Student: The target is a thioesterase, an enzyme that hydrolyses thioester bonds. Its sequence is: MRPGSVDRWPFSFLDTIRYGDLDANRHLNNVVYLQFFEDARIAYVASLVPGRDVAESDGFGVIFAEAHINYRAPAFYEETIRTWIRPFALRRSSFRMAFRMVAEGDGRLLAEGWGALVGYDYAAGRAAPLADELVAALRRAGAADSEIDALSDLHEHPSQPAPPAPPTPTPPPAPRDPLPNLEA

The starting design is a 65-residue minibinder: METREFEHNGAKIKLTVTKNDDGSFSISVHPKFPDDGDNPGFAYDAELQERLEREADEAIREVFR

Predicted complex (target, then binder):
Amino acid sequence: MRPGSVDRWPFSFLDTIRYGDLDANRHLNNVVYLQFFEDARIAYVASLVPGRDVAESDGFGVIFAEAHINYRAPAFYEETIRTWIRPFALRRSSFRMAFRMVAEGDGRLLAEGWGALVGYDYAAGRAAPLADELVAALRRAGAADSEIDALSDLHEHPSQPAPPAPPTPTPPPAPRDPLPNLEA
Amino acid sequence: METREFEHNGAKIKLTVTKNDDGSFSISVHPKFPDDGDNPGFAYDAELQERLEREADEAIREVFR
């Protein structure tokens, strides 16, 4: 059995859930997972090509093309989420990032999936090949390695492995009590 | 499966929500290429995030009906 752990993944990033990140059921809003993935992927790309300024562009001559997220368990106020990142499927003009979001406190798998990034020329406003230094860094990180792409816990497309037995993401059973519930 | 499409700053966004057999769900988000093919992509700003939250919430409700 291959180890399915994230201890061979090259990078992780921490986010802490804030009150404003919650939905009406006091669970982490499902779209905020996209924000946490964005936090992690920006930090990861910055670590690969130091000296680039990520604040002025969507990541070092790359643009976000798509994301696929499988929601496994809810997350709650004040939890810290560790997002593990692994690059894969490197091509001349694109690469993908697999991710697993884990609750730091108890190890629950909260979400997993992948996203795709495409090389982008911001001056011309169009897709472009990935920068050579980014390609070289991605190769050093194993992004072209087909053996990493074959790991059993890596999602390459939307069909799913057997998920962990997460709680049902169904709506809560009852309307809220008359608490002081101030709408943001 | 529920699909929502909308525009944000000239980029067309496609959001798809799928109910999985085990009761979990999956979300896919990507820009849709414009008719002329010169979409530079989209900026992930606060307005887009708010729109994605509304569209995702509605789509999730539909797949769990």
């Amino acid at each position: 059995m291959r180890p399915g752990s994230v201890d061979r993944w090259p990078f992780s990033f921490l986010d802490t859930i804030r009150y404003g990140d919650l939905d009406a059921n006091r669970h982490l809003n499902n779209v905020v997972y996209l924000q946490f993935f964005e936090d992690a992927r920006i930090a990861y790309v910055a670590s690969l090509v130091p000296g680039r300024d990520v604040a002025e562009s969507d990541g070092f001559g790359v643009i976000f093309a798509e994301a696929h997220i499988n929601y496994r368990a809810p997350a709650f106020y004040e939890e810290t989420i560790r997002t593990w990142i692994r690059p894969f499927a490197l091509r001349r003009s694109s690469f993908r990032m697999a991710f697993r979001m884990v609750a730091e406190g108890d190890g629950r798998l909260l979400a997993e999936g992948w996203g795709a990034l495409v090389g982008y020329d911001y001056a011309a406003g169009r897709a472009a090949p990935l920068a050579d230094e980014l390609v070289a860094a991605l190769r050093r990180a194993g992004a072209a390695d087909s053996e990493i792409d074959a790991l059993s816990d890596l999602h390459e497309h939307p069909s799913q492995p057997a998920p962990p037995a997460p709680p049902t993401p169904t709506p809560p059973p009852a309307p809220r009590d008359p608490l002081p519930n101030l709408e943001a | 499966m529920e699909t929502r499409e909308f525009e944000h700053n000239g980029a067309k966004i496609k959001l798809t929500v799928t109910k999985n057999d085990d009761g979990s769900f999956s979300i896919s988000v990507h820009p849709k290429f414009p008719d002329d093919g010169d979409n530079p992509g989209f900026a992930y700003d606060a307005e887009l995030q708010e729109r994605l939250e509304r569209e995702a919430d509605e789509a999730i409700r539909e797949v769990f009906r």

Where does it sit?

Tutor: The binder's third strand pairs with the target strand from Ala67 to Tyr71, while a binder helix and loop face the target's helical residues Asn30 to Glu38. Every structure and outcome here is computed, not measured.

Student: Rate the binder edits Leu52Met+Glu53Val as positive, negative or null for affinity.

Tutor: Negative, the predictions say. In the binder's helix, Leu52 rests on target Val31, and Glu53 on Asn29 and Val31. The variant has no reliable placement, so the starting design remains the parent, our best so far.

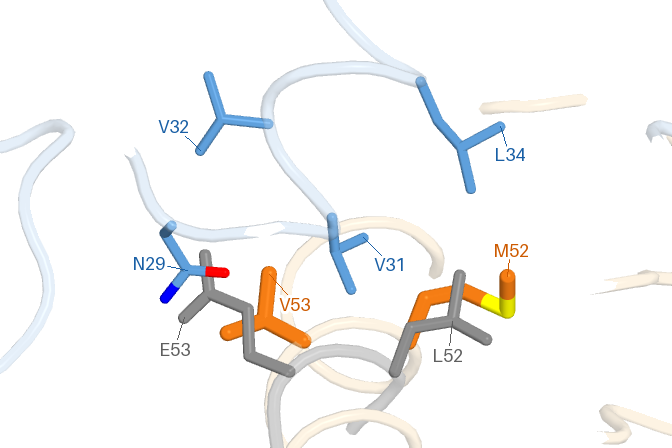
Leu52Met+Glu53Val near target Asn29 and Val31, with old side chains gray, new ones orange and target residues blue. The close-ups each come from a single predicted structure, whose polar contacts are dashed; only those that persist from model to model count as bonds in the text.

Student: What happens to binding if we go with Glu53Phe+Phe64Trp?

Tutor: It is predicted to weaken. Binder Phe64, also helical, has no steady target contact, while Phe53 puts a large ring beside target Asn29 and Val31. The docking becomes uncertain, and either edit could be responsible.

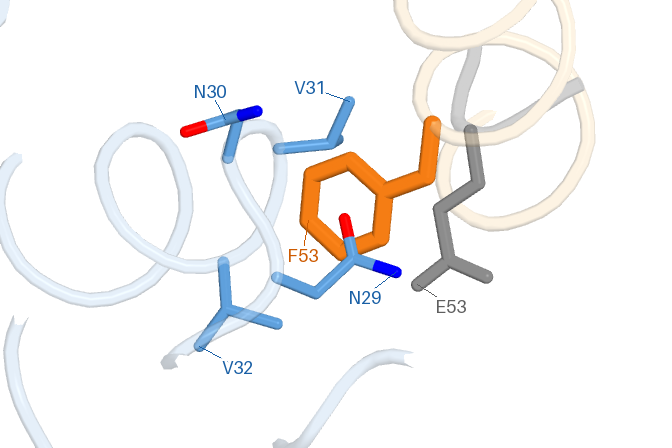
Glu53Phe beside target Asn29 and Val31.

Student: Is Asp22Glu something I'd regret ordering?

Tutor: Probably; modelled binding gets worse. Binder loop residue Asp22 only grazes target Arg72, and glutamate keeps its charge. That contact doesn't explain why the variant lacks a dependable pose.

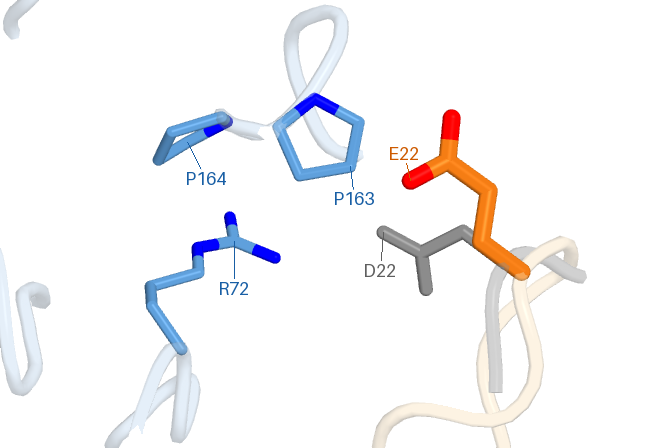
Asp22Glu near target Arg72.

Student: Compared with the parent, does Ser24Met+Ile27Val improve binding?

Tutor: No, predicted binding is on a par, so the parent stays. The binder shifts, and Met24 lies against target Tyr71, Arg72 and Ala73, where the loop serine made little contact. Val27 keeps the backbone hydrogen bond to target Ile69 but loses isoleucine's packing on Tyr71. Gain and loss may cancel.

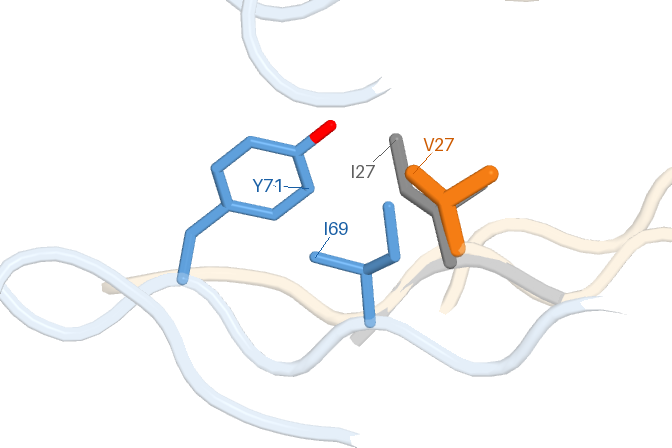
Ile27Val beside target Ile69 and Tyr71.

Student: Should Pro40Val+Phe64Leu be considered a gain-of-binding variant?

Tutor: No, it is predicted to lose binding, with no clear pose. Binder Pro40 just brushes target Tyr120, and binder Phe64 has no lasting contact. Proline may brace its loop, but the two edits can't be separated.

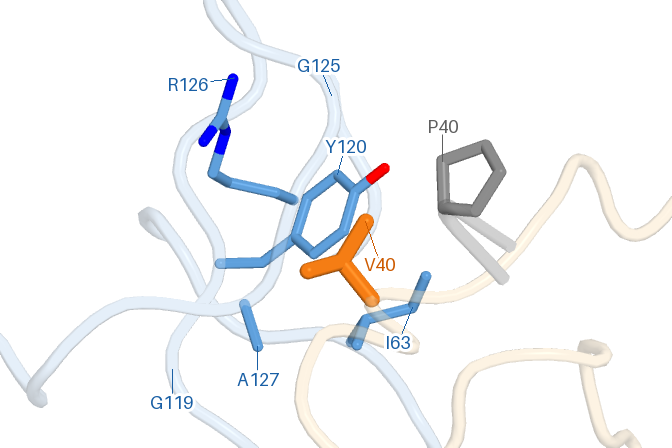
Pro40Val near target Ile63 and Tyr120.

Student: How would you rate Phe25Tyr+Ile27Glu?

Tutor: Negative, most likely, in the prediction. Binder Phe25 packs against target Asn30, Tyr71 and Pro169, and Ile27 against Tyr71. Adding a hydroxyl and a charge may spoil this largely nonpolar packing, and no convincing complex emerges.

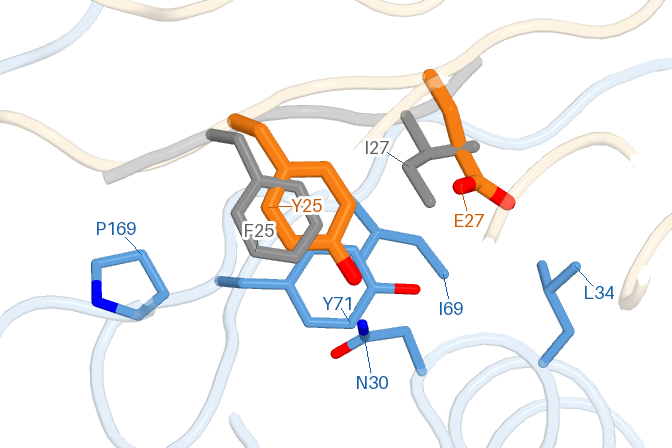
Phe25Tyr+Ile27Glu near target Asn30, Ile69 and Tyr71.

Student: What happens with Ser26Asp+Pro40Ala?

Tutor: Computed binding gets weaker, and the placement is unreliable. Ser26, on the pairing strand, hydrogen-bonds to target Asn70, and aspartate may not reproduce that bond. Losing the loop's proline could also matter.

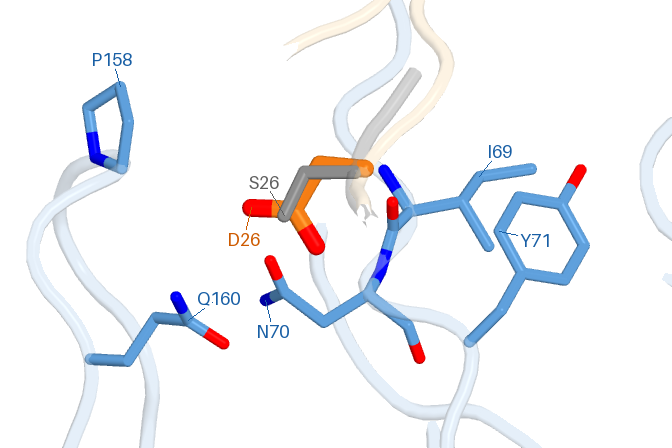
Ser26Asp beside target Asn70.

Student: Would I regret ordering Ser26Ile+Ile60Asn?

Tutor: Probably; predicted binding drops, without a settled pose. Isoleucine lacks the hydroxyl Ser26 offers target Asn70, and asparagine turns a nonpolar helix position against target Asn30 polar. Either could hurt.

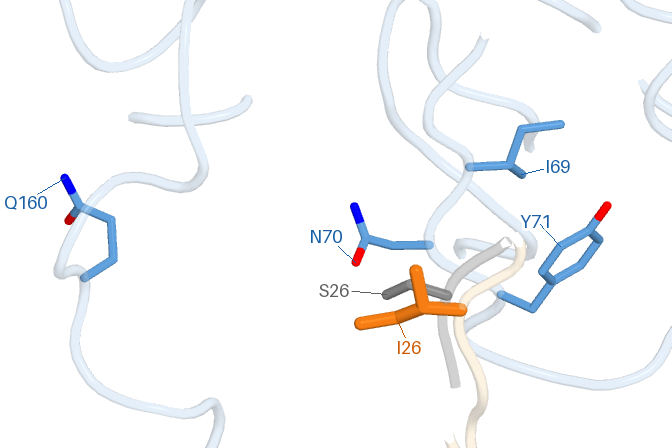
Ser26Ile near target Asn70 and Tyr71.

Student: Does Asp22Leu+Pro40Asp bind better than the parent?

Tutor: No, modelled binding declines and the docking is unclear. One binder loop loses a charge near target Arg72, and another gains one near Tyr120. Both original contacts are too faint to explain the result.

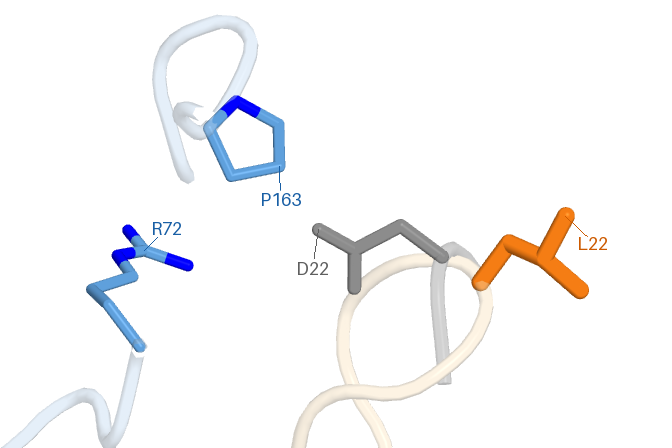
Asp22Leu near target Arg72.

Student: Is Ile27Gln a gain-of-binding variant?

Tutor: No, it loses predicted binding and has no trustworthy pose. This lone edit replaces a nonpolar side chain on target Tyr71 with an amide. Taken with the valine and glutamate variants, it suggests that binder position 27 favors nonpolar, strand-forming residues.

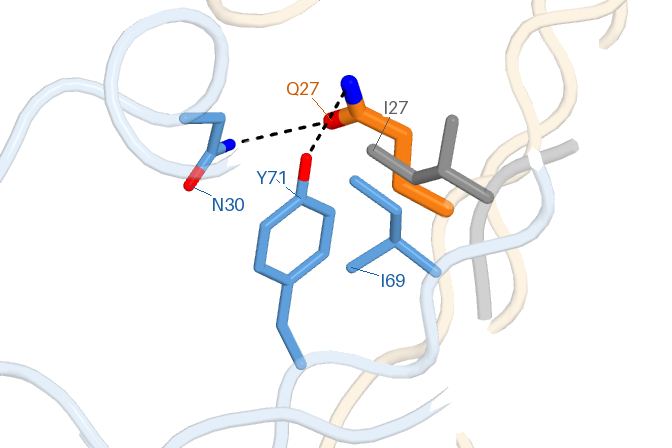
Ile27Gln beside target Ile69 and Tyr71.

Student: Positive, negative or null for Tyr44Asp+Glu53Tyr?

Tutor: Negative, as modelled, with uncertain placement. Binder loop residue Tyr44 leans on target Gln35 and Glu38, and aspartate there might repel Glu38. Glu53 also loses its charge beside target Asn29 and Val31, but since it never changes alone, its role is unresolved.

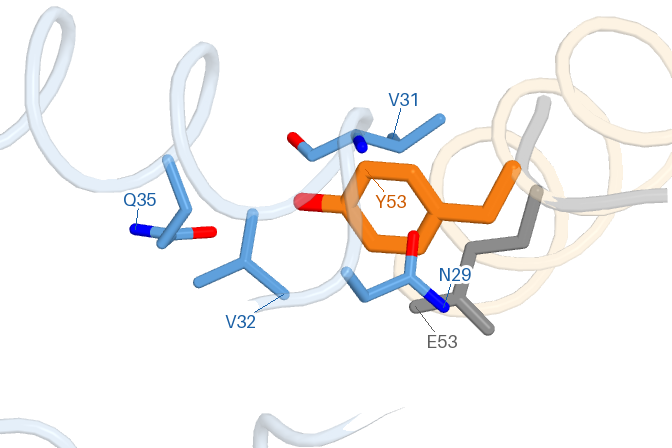
Glu53Tyr near target Asn29 and Val31.

Student: What happens if we go with Val29Leu?

Tutor: Predicted binding improves, and this becomes the parent. Binder Val29 pairs with target Ala67 through its backbone only. Leucine keeps that bond and adds side-chain packing on Ala67 as the binder shifts. Its longer reach probably fills space beside the small alanine.

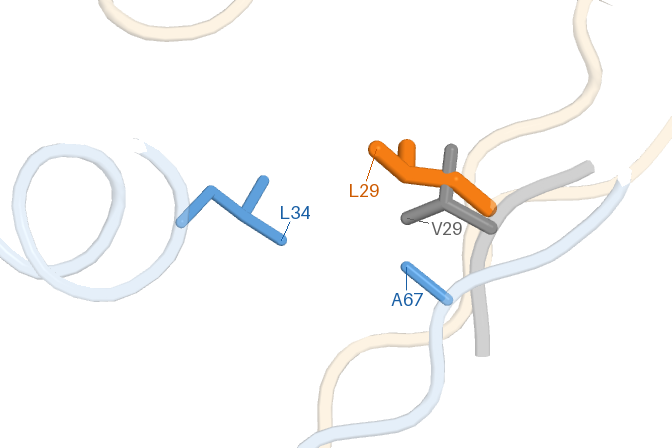
Val29Leu near target Leu34 and Ala67.

Student: Is Phe42Tyr an order I'd regret?

Tutor: Probably; computed binding is worse. In the parent, this binder loop residue packs against target Phe64 and shares a backbone hydrogen bond with it. Tyrosine gives no secure pose, perhaps because its hydroxyl fits poorly on that nonpolar surface.

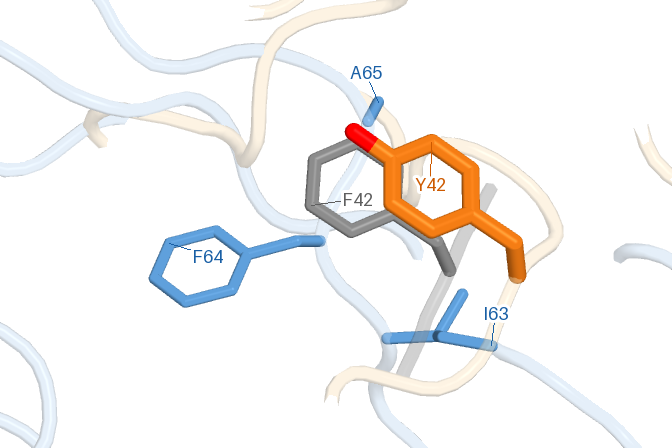
Phe42Tyr near target Ile63, Phe64 and Ala65.

Student: Against the parent, does Phe64Pro improve binding?

Tutor: No, predicted binding declines sharply, with no reliable docking. Binder Phe64 has no steady target contact to lose, so the cause may be internal. Proline disrupts helices, and the ring it replaces may support the binder's fold.

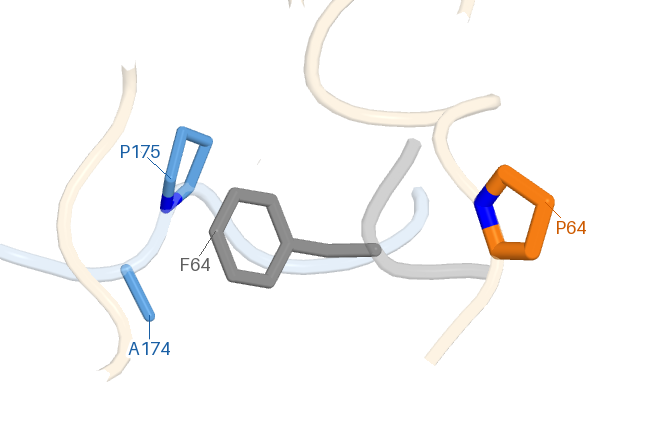
The binder's Phe64Pro near target Ala174 and Pro175.

Student: Should Gln49Tyr count as a gain-of-binding variant?

Tutor: Yes, the predicted gain is large, and it becomes the parent. Gln49, in the binder's helix, only skims target Val31, Val32 and Gln35. Tyrosine packs against Leu34, Gln35 and Glu38 and hydrogen-bonds to Glu38, so its ring and polar tip both seem to suit this mixed surface.

The binder also shifts. Its Phe33 gains packing on target Ile63, its Asn39 a backbone hydrogen bond to Tyr120, and its Glu53 a hydrogen bond to Asn29. Meanwhile, its Phe42 stops packing on target Phe64, and its Tyr44 leaves Leu34 and Glu38.

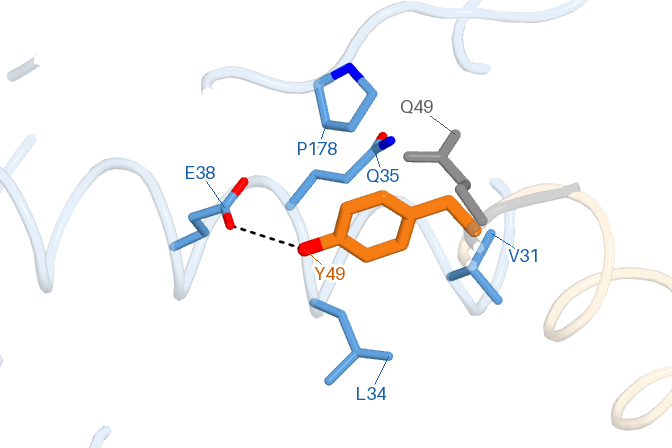
Gln49Tyr near target Val31, Leu34, Gln35 and Glu38.

Student: How do you rate Phe33Leu?

Tutor: Null, most likely, for predicted affinity, so the parent stays. The pose moves, and the smaller leucine holds no steady contact where the binder's loop ring rested on target Ile63. That contact appears dispensable.

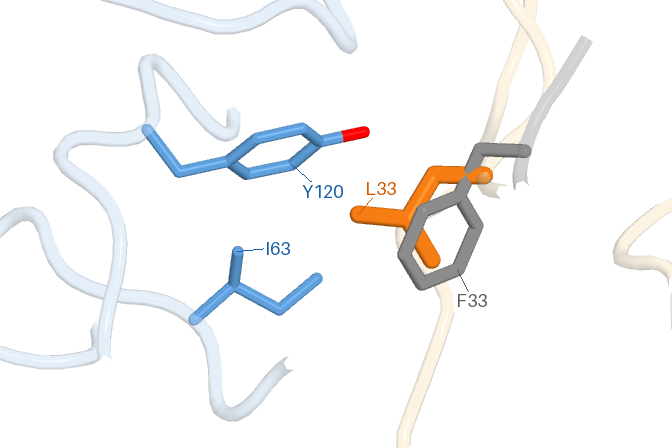
Phe33Leu near target Ile63 and Tyr120.

Student: What happens with Asp38Pro+Arg61Glu?

Tutor: Modelled binding improves, and both edits are kept. Binder loop residue Asp38 scarcely reaches target Gly125. In the shifted pose, Pro38 nestles against Ile63 and Tyr120 and makes a backbone hydrogen bond to Tyr120, while binder Phe33 leaves Ile63. Helix position 61 has no steady contact before or after. Proline's rigid, nonpolar ring is a plausible cause, but no trial isolates it.

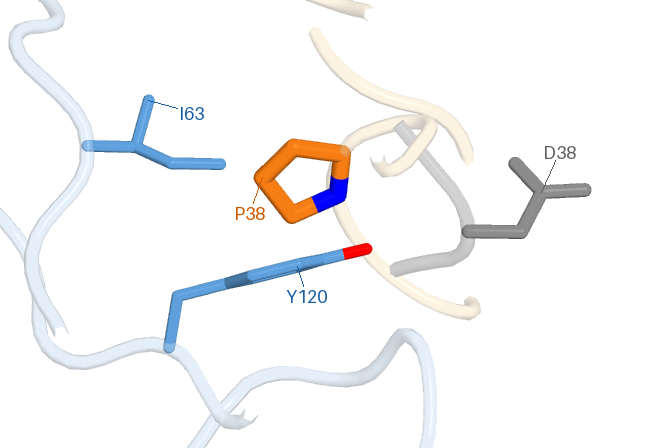
Asp38Pro beside target Ile63 and Tyr120.

Student: Which design is best overall?

Tutor: The one carrying Val29Leu+Asp38Pro+Gln49Tyr+Arg61Glu. It is predicted to bind far better than the start, with a confidently modelled interface: METREFEHNGAKIKLTVTKNDDGSFSISLHPKFPDDGPNPGFAYDAELYERLEREADEAIEEVFR

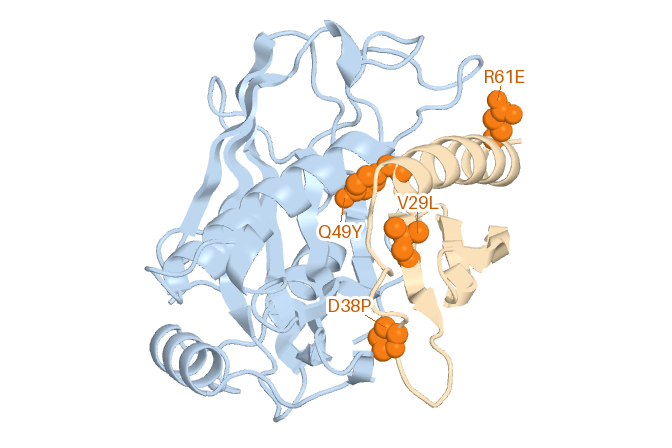
The final complex, with the target pale blue, the binder pale orange and the changed side chains as orange spheres.

Student: So what does this target want from a binder?

Tutor: The predictions favor backbone pairing from binder positions 25, 27 and 29 to target Tyr71, Ile69 and Ala67, with nonpolar side chains there: phenylalanine and isoleucine on Tyr71, and leucine on Leu34 and Ala67. Between and beside them, the binder's polar Ser26, Ser28 and His30 hydrogen-bond to target Asn70, His68 and Glu66.

They most strongly favor tyrosine at binder position 49, covering the target helix and bonding to Glu38. In the binder's loop, they support Phe42 and, less certainly, Pro38 near target Ile63 and Tyr120, with Tyr44 resting on target Phe64.

They disfavor a polar residue at binder position 27, tyrosine at 42, glutamate at 22 and, above all, proline at helix position 64. Replacing binder Ser26, Pro40 or Glu53 also looks risky, though that evidence comes only from paired edits.